Side-chain substitutions in a nanobody against FliS

The target is the flagellar secretion chaperone FliS from Gemmatimonadota: MSYATQASTYREMEVLSASPGQLVVMLYDHLLVALRRTHIAMEAHNPELRSSHLDRARLVITELLATLDREAGGEVAENLSALYTFFFTELVDLGLHPDVVRLGRVTAMVTDLRDAFAQASGVGLQSVAS

The starting binder is a nanobody (VHH): QVQLVESGGGSVQAGGSLRLSCAASGYVERIITTAWFRQAPGKGDERVAVIFPLVNLTNYADSVKGRFTISQDNAKNTVYLQMNSLKPEDTALYYCASEYRDDGGRSERNWGQGTQVTVSS

Predicted starting complex, target first:
Amino acid sequence: MSYATQASTYREMEVLSASPGQLVVMLYDHLLVALRRTHIAMEAHNPELRSSHLDRARLVITELLATLDREAGGEVAENLSALYTFFFTELVDLGLHPDVVRLGRVTAMVTDLRDAFAQASGVGLQSVAS
Amino acid sequence: QVQLVESGGGSVQAGGSLRLSCAASGYVERIITTAWFRQAPGKGDERVAVIFPLVNLTNYADSVKGRFTISQDNAKNTVYLQMNSLKPEDTALYYCASEYRDDGGRSERNWGQGTQVTVSS
Repeated sequence: MSYATQASTYREMEVLSASPGQLVVMLYDHLLVALRRTHIAMEAHNPELRSSHLDRARLVITELLATLDREAGGEVAENLSALYTFFFTELVDLGLHPDVVRLGRVTAMVTDLRDAFAQASGVGLQSVAS
Repeated sequence: QVQLVESGGGSVQAGGSLRLSCAASGYVERIITTAWFRQAPGKGDERVAVIFPLVNLTNYADSVKGRFTISQDNAKNTVYLQMNSLKPEDTALYYCASEYRDDGGRSERNWGQGTQVTVSS
């Protein structure tokens, strides 16, 4: 098993064993990676990579939507669903109309949500480079 | 589409408090975030706080955590920045900005004109 394969396996085991709050924070971190890669692809003028990383980002958003407990969460879960839907639709439009400034604003919003959710759930905050 | 007007700035001694207001008008139901920024002389912009009205989530810059509090009054379409234990290094032009969904369904950002805060030692 290669080093890259072992590292991937370890991350999958950590996700499966994490509490619900830890899972959500890890999904936010995966989303941020995809958004940063999208930014790099836009600056490199590479539409194929841009599309691939946006597809990955939208897939992670669908996983975030799947973490919501509409029955137990009430209005908060509905409002979070609306925010995730906003991110999803913004990323669809960014695939059609690339804009690094708008992508940067989405990235900042996701970072804010990640940090606030991590603080509320008791998961240790990762330092986000400014 | 979303207009923002700040108020509440002024001069205060170190250790004092001020409360800034950011009144929003226009398409206020479309606001996704509202944030406070500051620009000190000779420095770039720093975002000090942000609020997501839909979920009432907040975040703060490390430089102001524990001293500043962002809050909202939805009935008045106003976001506040309560600033306590002010220091001379908090002296800056403070302004708010909102991210909102425009007529075309894309996100846009608009800024207020700003309100000056001066903290003397």

Numbering is sequential along each chain, with no antibody scheme applied. All structures and binding outcomes here are computed predictions, and none has been measured.

The site is mostly helical. Binder Phe52, in CDR2, lies against target Leu83, Met109, Asp112 and Leu113, while binder Leu54, Val55 and Leu57 cover nearby target Asn79, Leu80 and Ala116. CDR1 meets target Phe86 and Met109, and framework Arg47 forms a salt bridge with target Asp112. CDR3 runs from Phe86 onto a charged area made of target Glu90, Asp93, Arg102 and Arg105. Each trial modifies the reference, meaning the best design so far, and is compared with it.

Trial 1 puts valine in place of binder Leu54 and gives a poorer predicted binder. Both residues touch target Asn79 and hydrogen-bond to it through the backbone. The shorter, beta-branched valine may fit less snugly, but the contacts do not explain the difference.

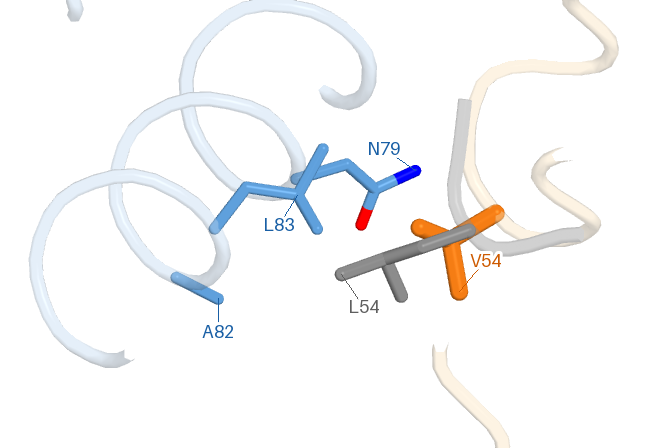
Valine in place of binder Leu54 near target Asn79, Ala82 and Leu83, with the old side chain gray, the new one orange and target residues blue. Here and below, any dashes link polar atoms that lie close in one sampled model; the text goes by what most predictions agree on, which may be fewer bonds.

In trial 2, methionine in place of binder Phe52 makes a far poorer predicted binder. The variant cannot be placed reliably on the target, so its contacts are unknown. A flexible chain is plausibly a poor replacement for a rigid ring among target Leu83, Met109 and Leu113.

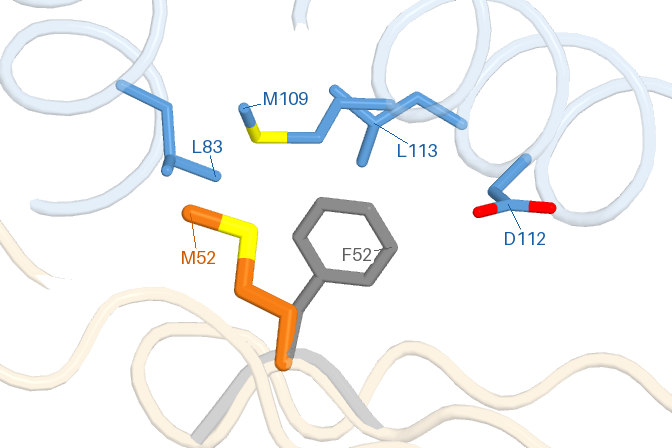
Methionine in place of binder Phe52, laid onto the earlier design's pose, with target Leu83, Met109, Asp112 and Leu113.

Trial 3 combines threonine in place of binder Val55 with glutamine in place of binder Arg109, and the result is a far poorer predicted binder. Again no dependable complex emerges. Threonine brings a hydroxyl to where valine touched target Asn79 and Leu80, and glutamine shortens a side chain that lay against target Arg105. Either could be responsible.

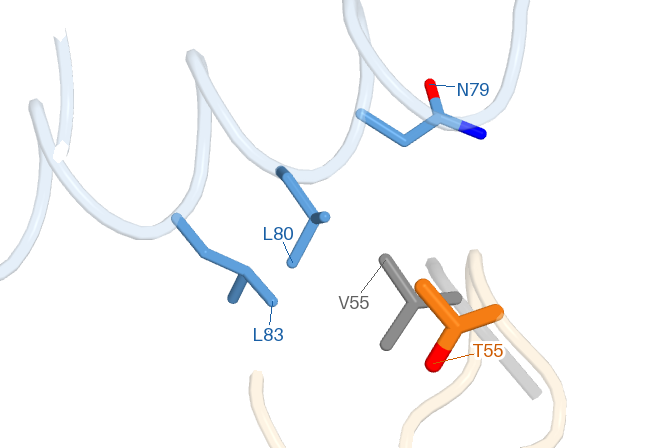
Threonine in place of binder Val55, laid onto the earlier design's pose, with target Asn79, Leu80 and Leu83.

Trial 4, with isoleucine in place of binder Thr34 and alanine in place of binder Arg101, is a better predicted binder. Position 34 has no consistent target contact before or after. Alanine at 101 still touches target Phe86, so that contact does not need a long, charged side chain, and binder Ile32 now also reaches target Met109. The loops may settle more closely on this hydrophobic surface, though neither substitution can be credited alone. Both carry forward into the new reference.

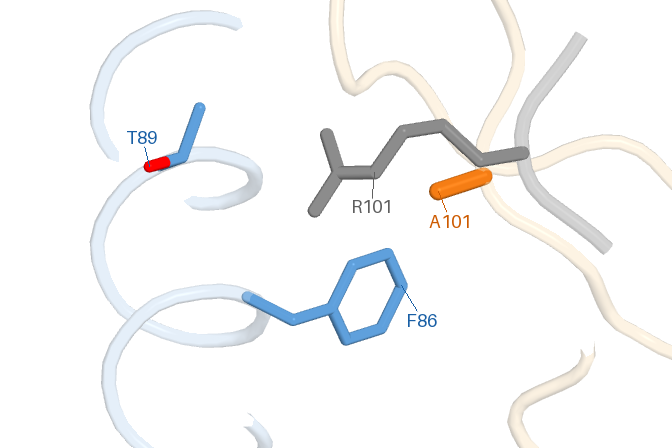
Alanine in place of binder Arg101, with target Phe86 and Thr89.

Aspartate in place of binder Glu99 gives a better predicted binder in trial 5. Glutamate touched target Met109 and Arg105 and formed a salt bridge with the arginine, whereas aspartate keeps only the Met109 contact. An exposed salt bridge often gains little over contact with water, and the shorter side chain may fit more easily while keeping the negative charge. Asp99 joins Ile34 and Ala101 in the reference.

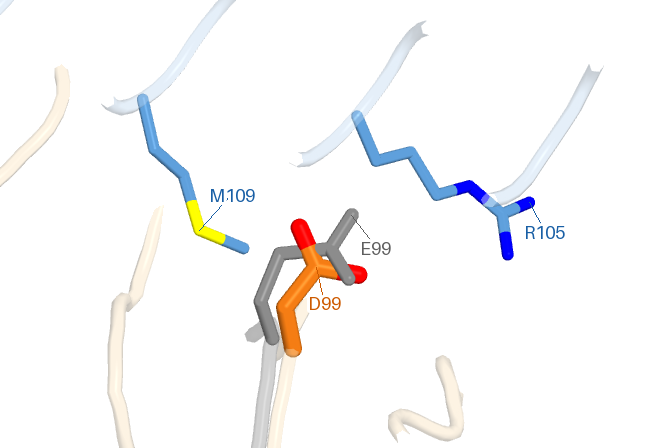
Aspartate in place of binder Glu99, with target Arg105 and Met109.

Trial 6 puts alanine in place of binder Asp99 and yields a far poorer predicted binder. Alanine only grazes target Met109. The hydrogen bonds from binder Asn59 to target Asp112 and from binder Arg106 to target His97, both present in the reference, disappear. Binder Arg109 also leaves target Arg105, although binder Ser107 gains a backbone hydrogen bond to it. Aspartate therefore seems to help organize the wider interface, which being short does not achieve alone.

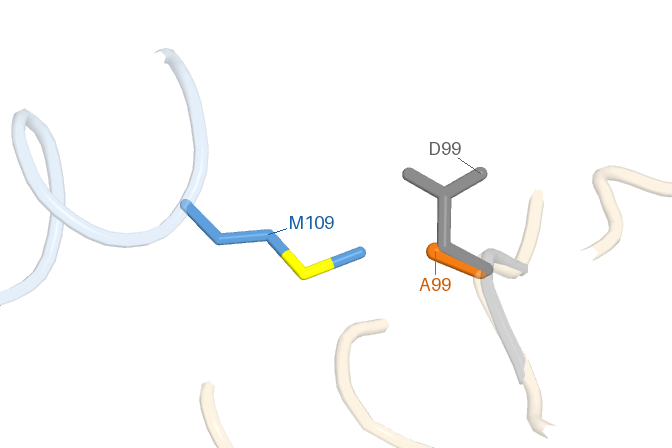
Alanine in place of binder Asp99 beside target Met109, with the old binder laid onto the new pose.

With tyrosine in place of binder Arg106, trial 7 is a poorer predicted binder. Arginine formed a salt bridge with target Asp93, hydrogen-bonded to His97 and lay against Arg102 despite their like charges. Tyrosine simply rests on target Thr89 and Asp93, which apparently does not make up for what is lost.

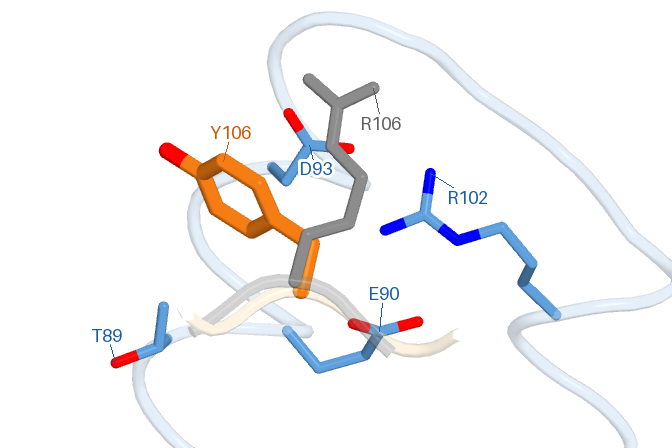
Tyrosine in place of binder Arg106 near target Thr89, Glu90, Asp93 and Arg102, with the old binder laid onto the new pose.

Trial 8 pairs methionine in place of binder Phe52 with aspartate in place of binder Gly105, producing a poorer predicted binder. Methionine retains target Leu83 and Leu113 but loses Met109 and Asp112. The new aspartate only skims target Thr89 and Glu90, the latter also an acid. Reduced coverage at 52 agrees with trial 2, though the aspartate may contribute.

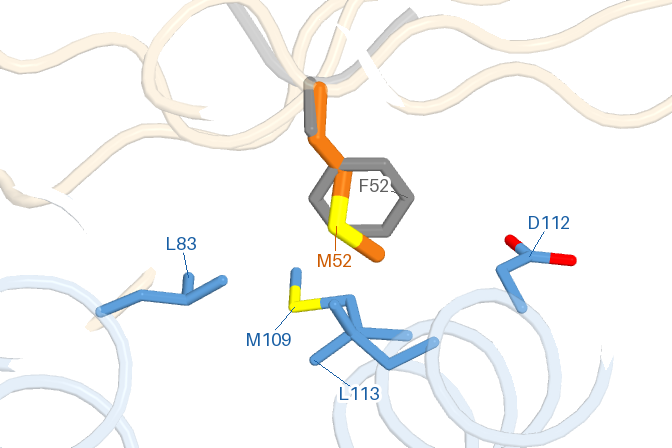
Methionine in place of binder Phe52, with target Leu83, Met109, Asp112 and Leu113.

In trial 9, asparagine in place of binder Phe52 and isoleucine in place of binder Leu57 make a poorer predicted binder. The small, polar asparagine keeps just a glancing contact with target Leu83. Isoleucine holds leucine's contacts with target Leu113 and Ala116 and adds Asp112, so the missing ring is the likelier cause.

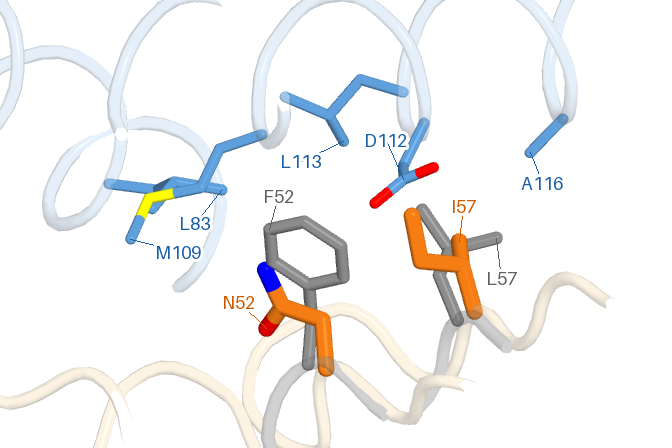
Asparagine in place of binder Phe52 and isoleucine in place of binder Leu57, with target Leu83, Met109, Asp112, Leu113 and Ala116.

Trial 10 has tyrosine in place of both binder Phe52 and binder Gly104, and is a comparable predicted binder. Tyr52 touches target Met109 and Asp112 and hydrogen-bonds to the aspartate, but gives up Leu83 and Leu113. Position 104 makes no lasting target contact as either residue. This looks like an even exchange of hydrophobic contact for a polar bond, and the reference stays.

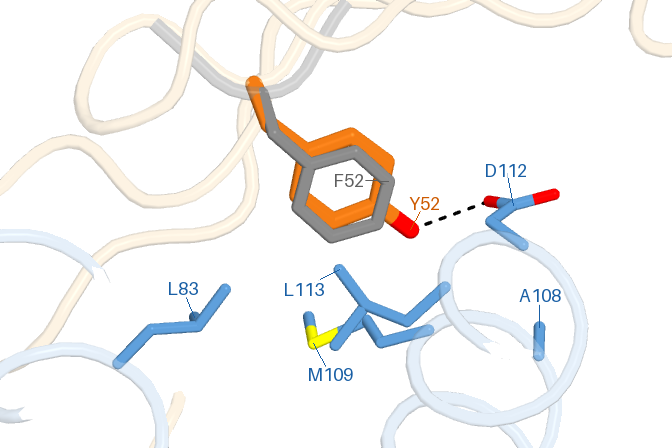
Tyrosine in place of binder Phe52, with target Leu83, Ala108, Met109, Asp112 and Leu113.

Lysine in place of binder Arg109 makes trial 11 a poorer predicted binder. Lysine still touches target Arg105 without the close approach of like charges, and binder Asp99 gains a salt bridge to that arginine. However, binder Ile32 loses target Met109. That hydrophobic contact may be worth more than the tidier charge pairing.

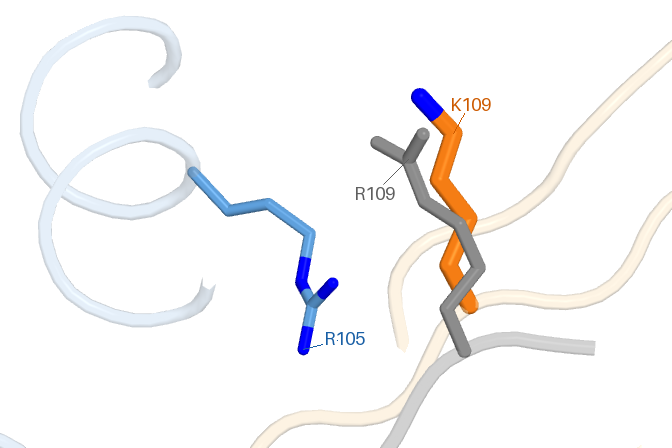
Lysine in place of binder Arg109, with target Arg105.

Trial 12 puts threonine in place of binder Gly104 and isoleucine in place of binder Arg106, leaving predicted binding about the same. Threonine brushes target Thr89. Isoleucine touches target Asp93 and loses the salt bridge and the His97 hydrogen bond, but also removes the positive charge beside target Arg102. Arginine's polar bonds thus appear dispensable here. Why this pair fares better than tyrosine at 106 is unclear from the contacts, and neither substitution is kept.

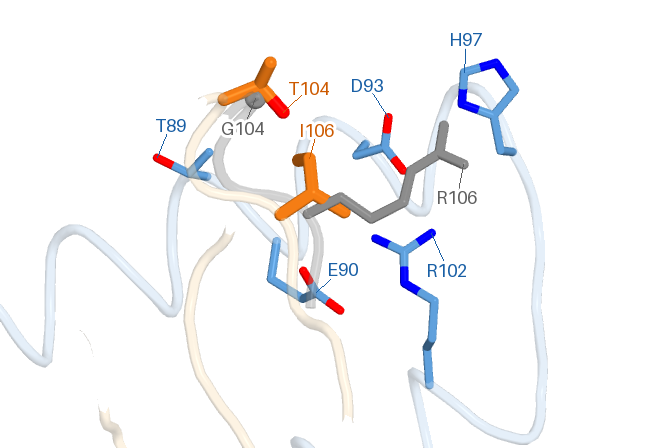
Isoleucine in place of binder Arg106 and threonine in place of binder Gly104, with target Thr89, Glu90, Asp93, His97 and Arg102.

Trial 13, with glutamate in place of binder Ser107 and histidine in place of binder Arg109, is a poorer predicted binder. Glutamate keeps the backbone hydrogen bond to target Glu90 and gains a salt bridge with target Arg105, but replaces serine's side-chain hydrogen bond to Glu90 with a clash of negative charges. Histidine still touches Arg105, and target Leu83 passes from binder Phe52 to binder Ile32. The neighboring acids are a plausible cost, though the two substitutions cannot be separated.

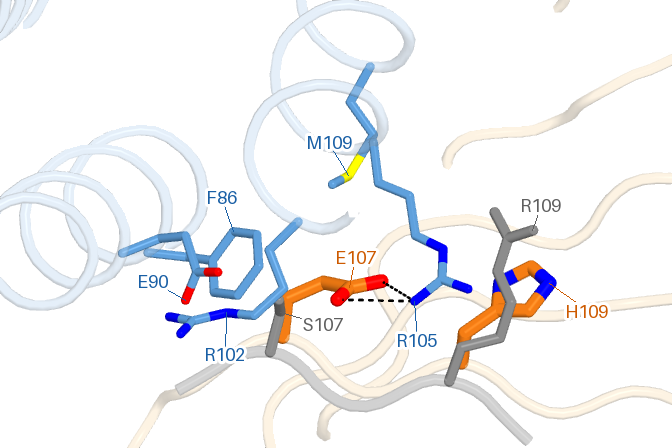
Glutamate in place of binder Ser107 and histidine in place of binder Arg109, with target Phe86, Glu90, Arg102, Arg105 and Met109.

In trial 14, phenylalanine in place of binder Leu54 and tyrosine in place of binder Asp99 give a far poorer predicted binder. Phenylalanine preserves the contacts with target Asn79. Tyrosine touches target Met109 and Arg105, and binder Ser107 also gains contact with Arg105. Meanwhile binder Leu57 leaves target Ala116, and the same hydrogen bonds from binder Asn59 and Arg106 vanish as in trial 6. That repetition points toward position 99 without clearing position 54.

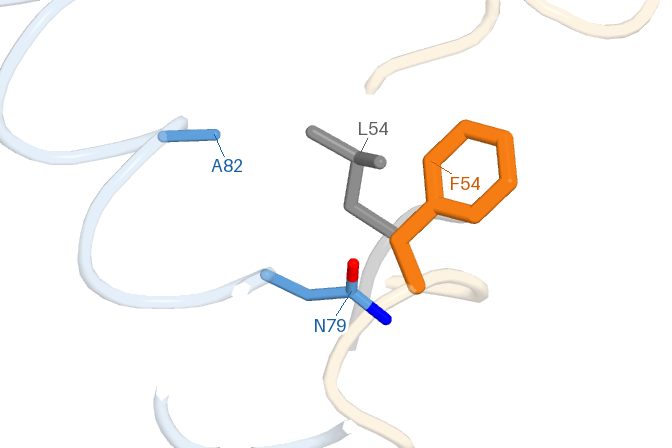
Phenylalanine in place of binder Leu54, with target Asn79 and Ala82.

Trial 15 uses tryptophan in place of binder Phe52 and alanine in place of binder Gly105, and is a far poorer predicted binder. Tryptophan reaches the same target residues as phenylalanine, and alanine sits against target Thr89. Yet binder Val55 loses target Asn79, and binder Asn59 loses its hydrogen bond to target Asp112. The larger ring may push its CDR2 neighbors away, or losing glycine may constrain CDR3.

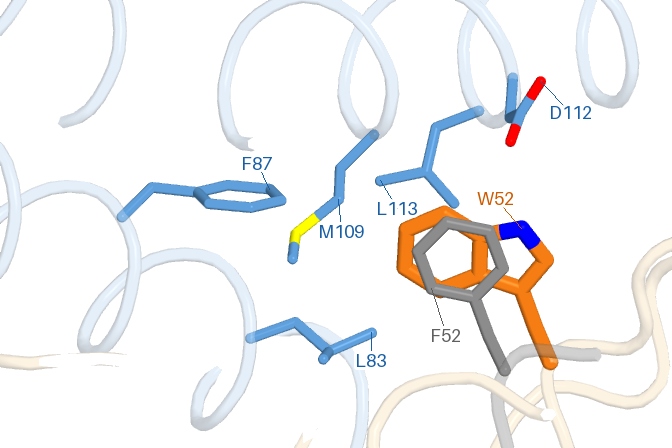
Tryptophan in place of binder Phe52, with target Leu83, Phe87, Met109, Asp112 and Leu113.

Tryptophan in place of binder Arg109, in trial 16, produces a far poorer predicted binder. It still touches target Arg105, and binder Asp99 gains a salt bridge there, but the nanobody shifts on the target. Binder Arg106 loses its bonds to target Asp93 and His97, and binder Ser107 loses its backbone hydrogen bond to target Glu90. The bulky ring seems to be accommodated at the expense of the rest of CDR3.

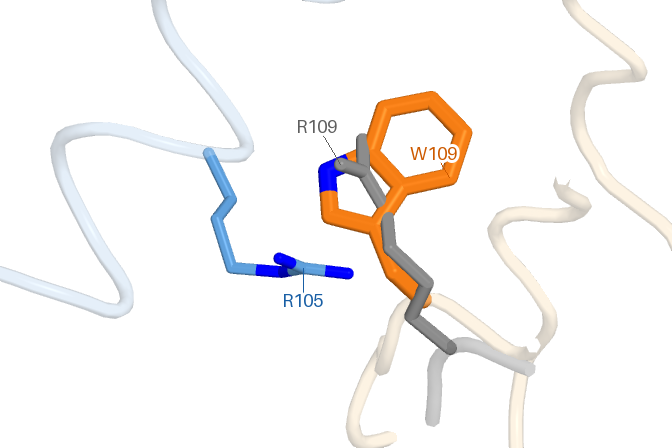
Tryptophan in place of binder Arg109 beside target Arg105, with the old binder laid onto the new pose.

The best design overall comes from trial 5, with isoleucine in place of Thr34, aspartate in place of Glu99 and alanine in place of Arg101. It is a far better predicted binder than the start, and its interface is modelled with confidence.

Its sequence is: QVQLVESGGGSVQAGGSLRLSCAASGYVERIITIAWFRQAPGKGDERVAVIFPLVNLTNYADSVKGRFTISQDNAKNTVYLQMNSLKPEDTALYYCASDYADDGGRSERNWGQGTQVTVSS

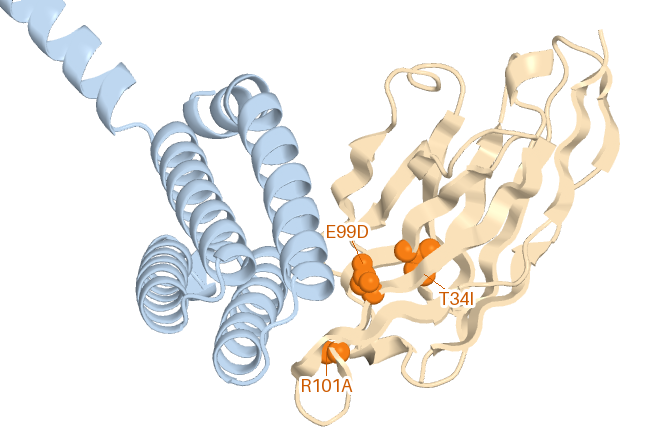
The whole final complex, with the target pale blue, the binder pale orange and the side chains that differ from the start as orange spheres.

The predictions favor a binder that covers the hydrophobic surface of target Leu83, Phe86, Met109 and Leu113. Binder position 52 does best with a single aromatic ring: phenylalanine, or perhaps tyrosine, which holds level in a paired substitution. Designs with methionine, asparagine or tryptophan there all fare worse. Around it, the favored binder has Ile32 against target Phe86 and Met109, aliphatic side chains at 54, 55 and 57, with leucine preferred at 54, and Ile34 together with a small Ala101.

Among the polar positions, the predictions favor a short acid at binder 99, serine at 107 to hydrogen-bond with target Glu90, and arginine at 109, with binder Arg47 and Asn59 engaging target Asp112. Binder Arg106 suits target Asp93 and His97, although isoleucine does about as well alongside Thr104. They argue against replacing Asp99 with alanine or a large ring, against a bulky ring at 109, and against pursuing a salt bridge to target Arg105 for its own sake, since every variant that gains one is a poorer predicted binder.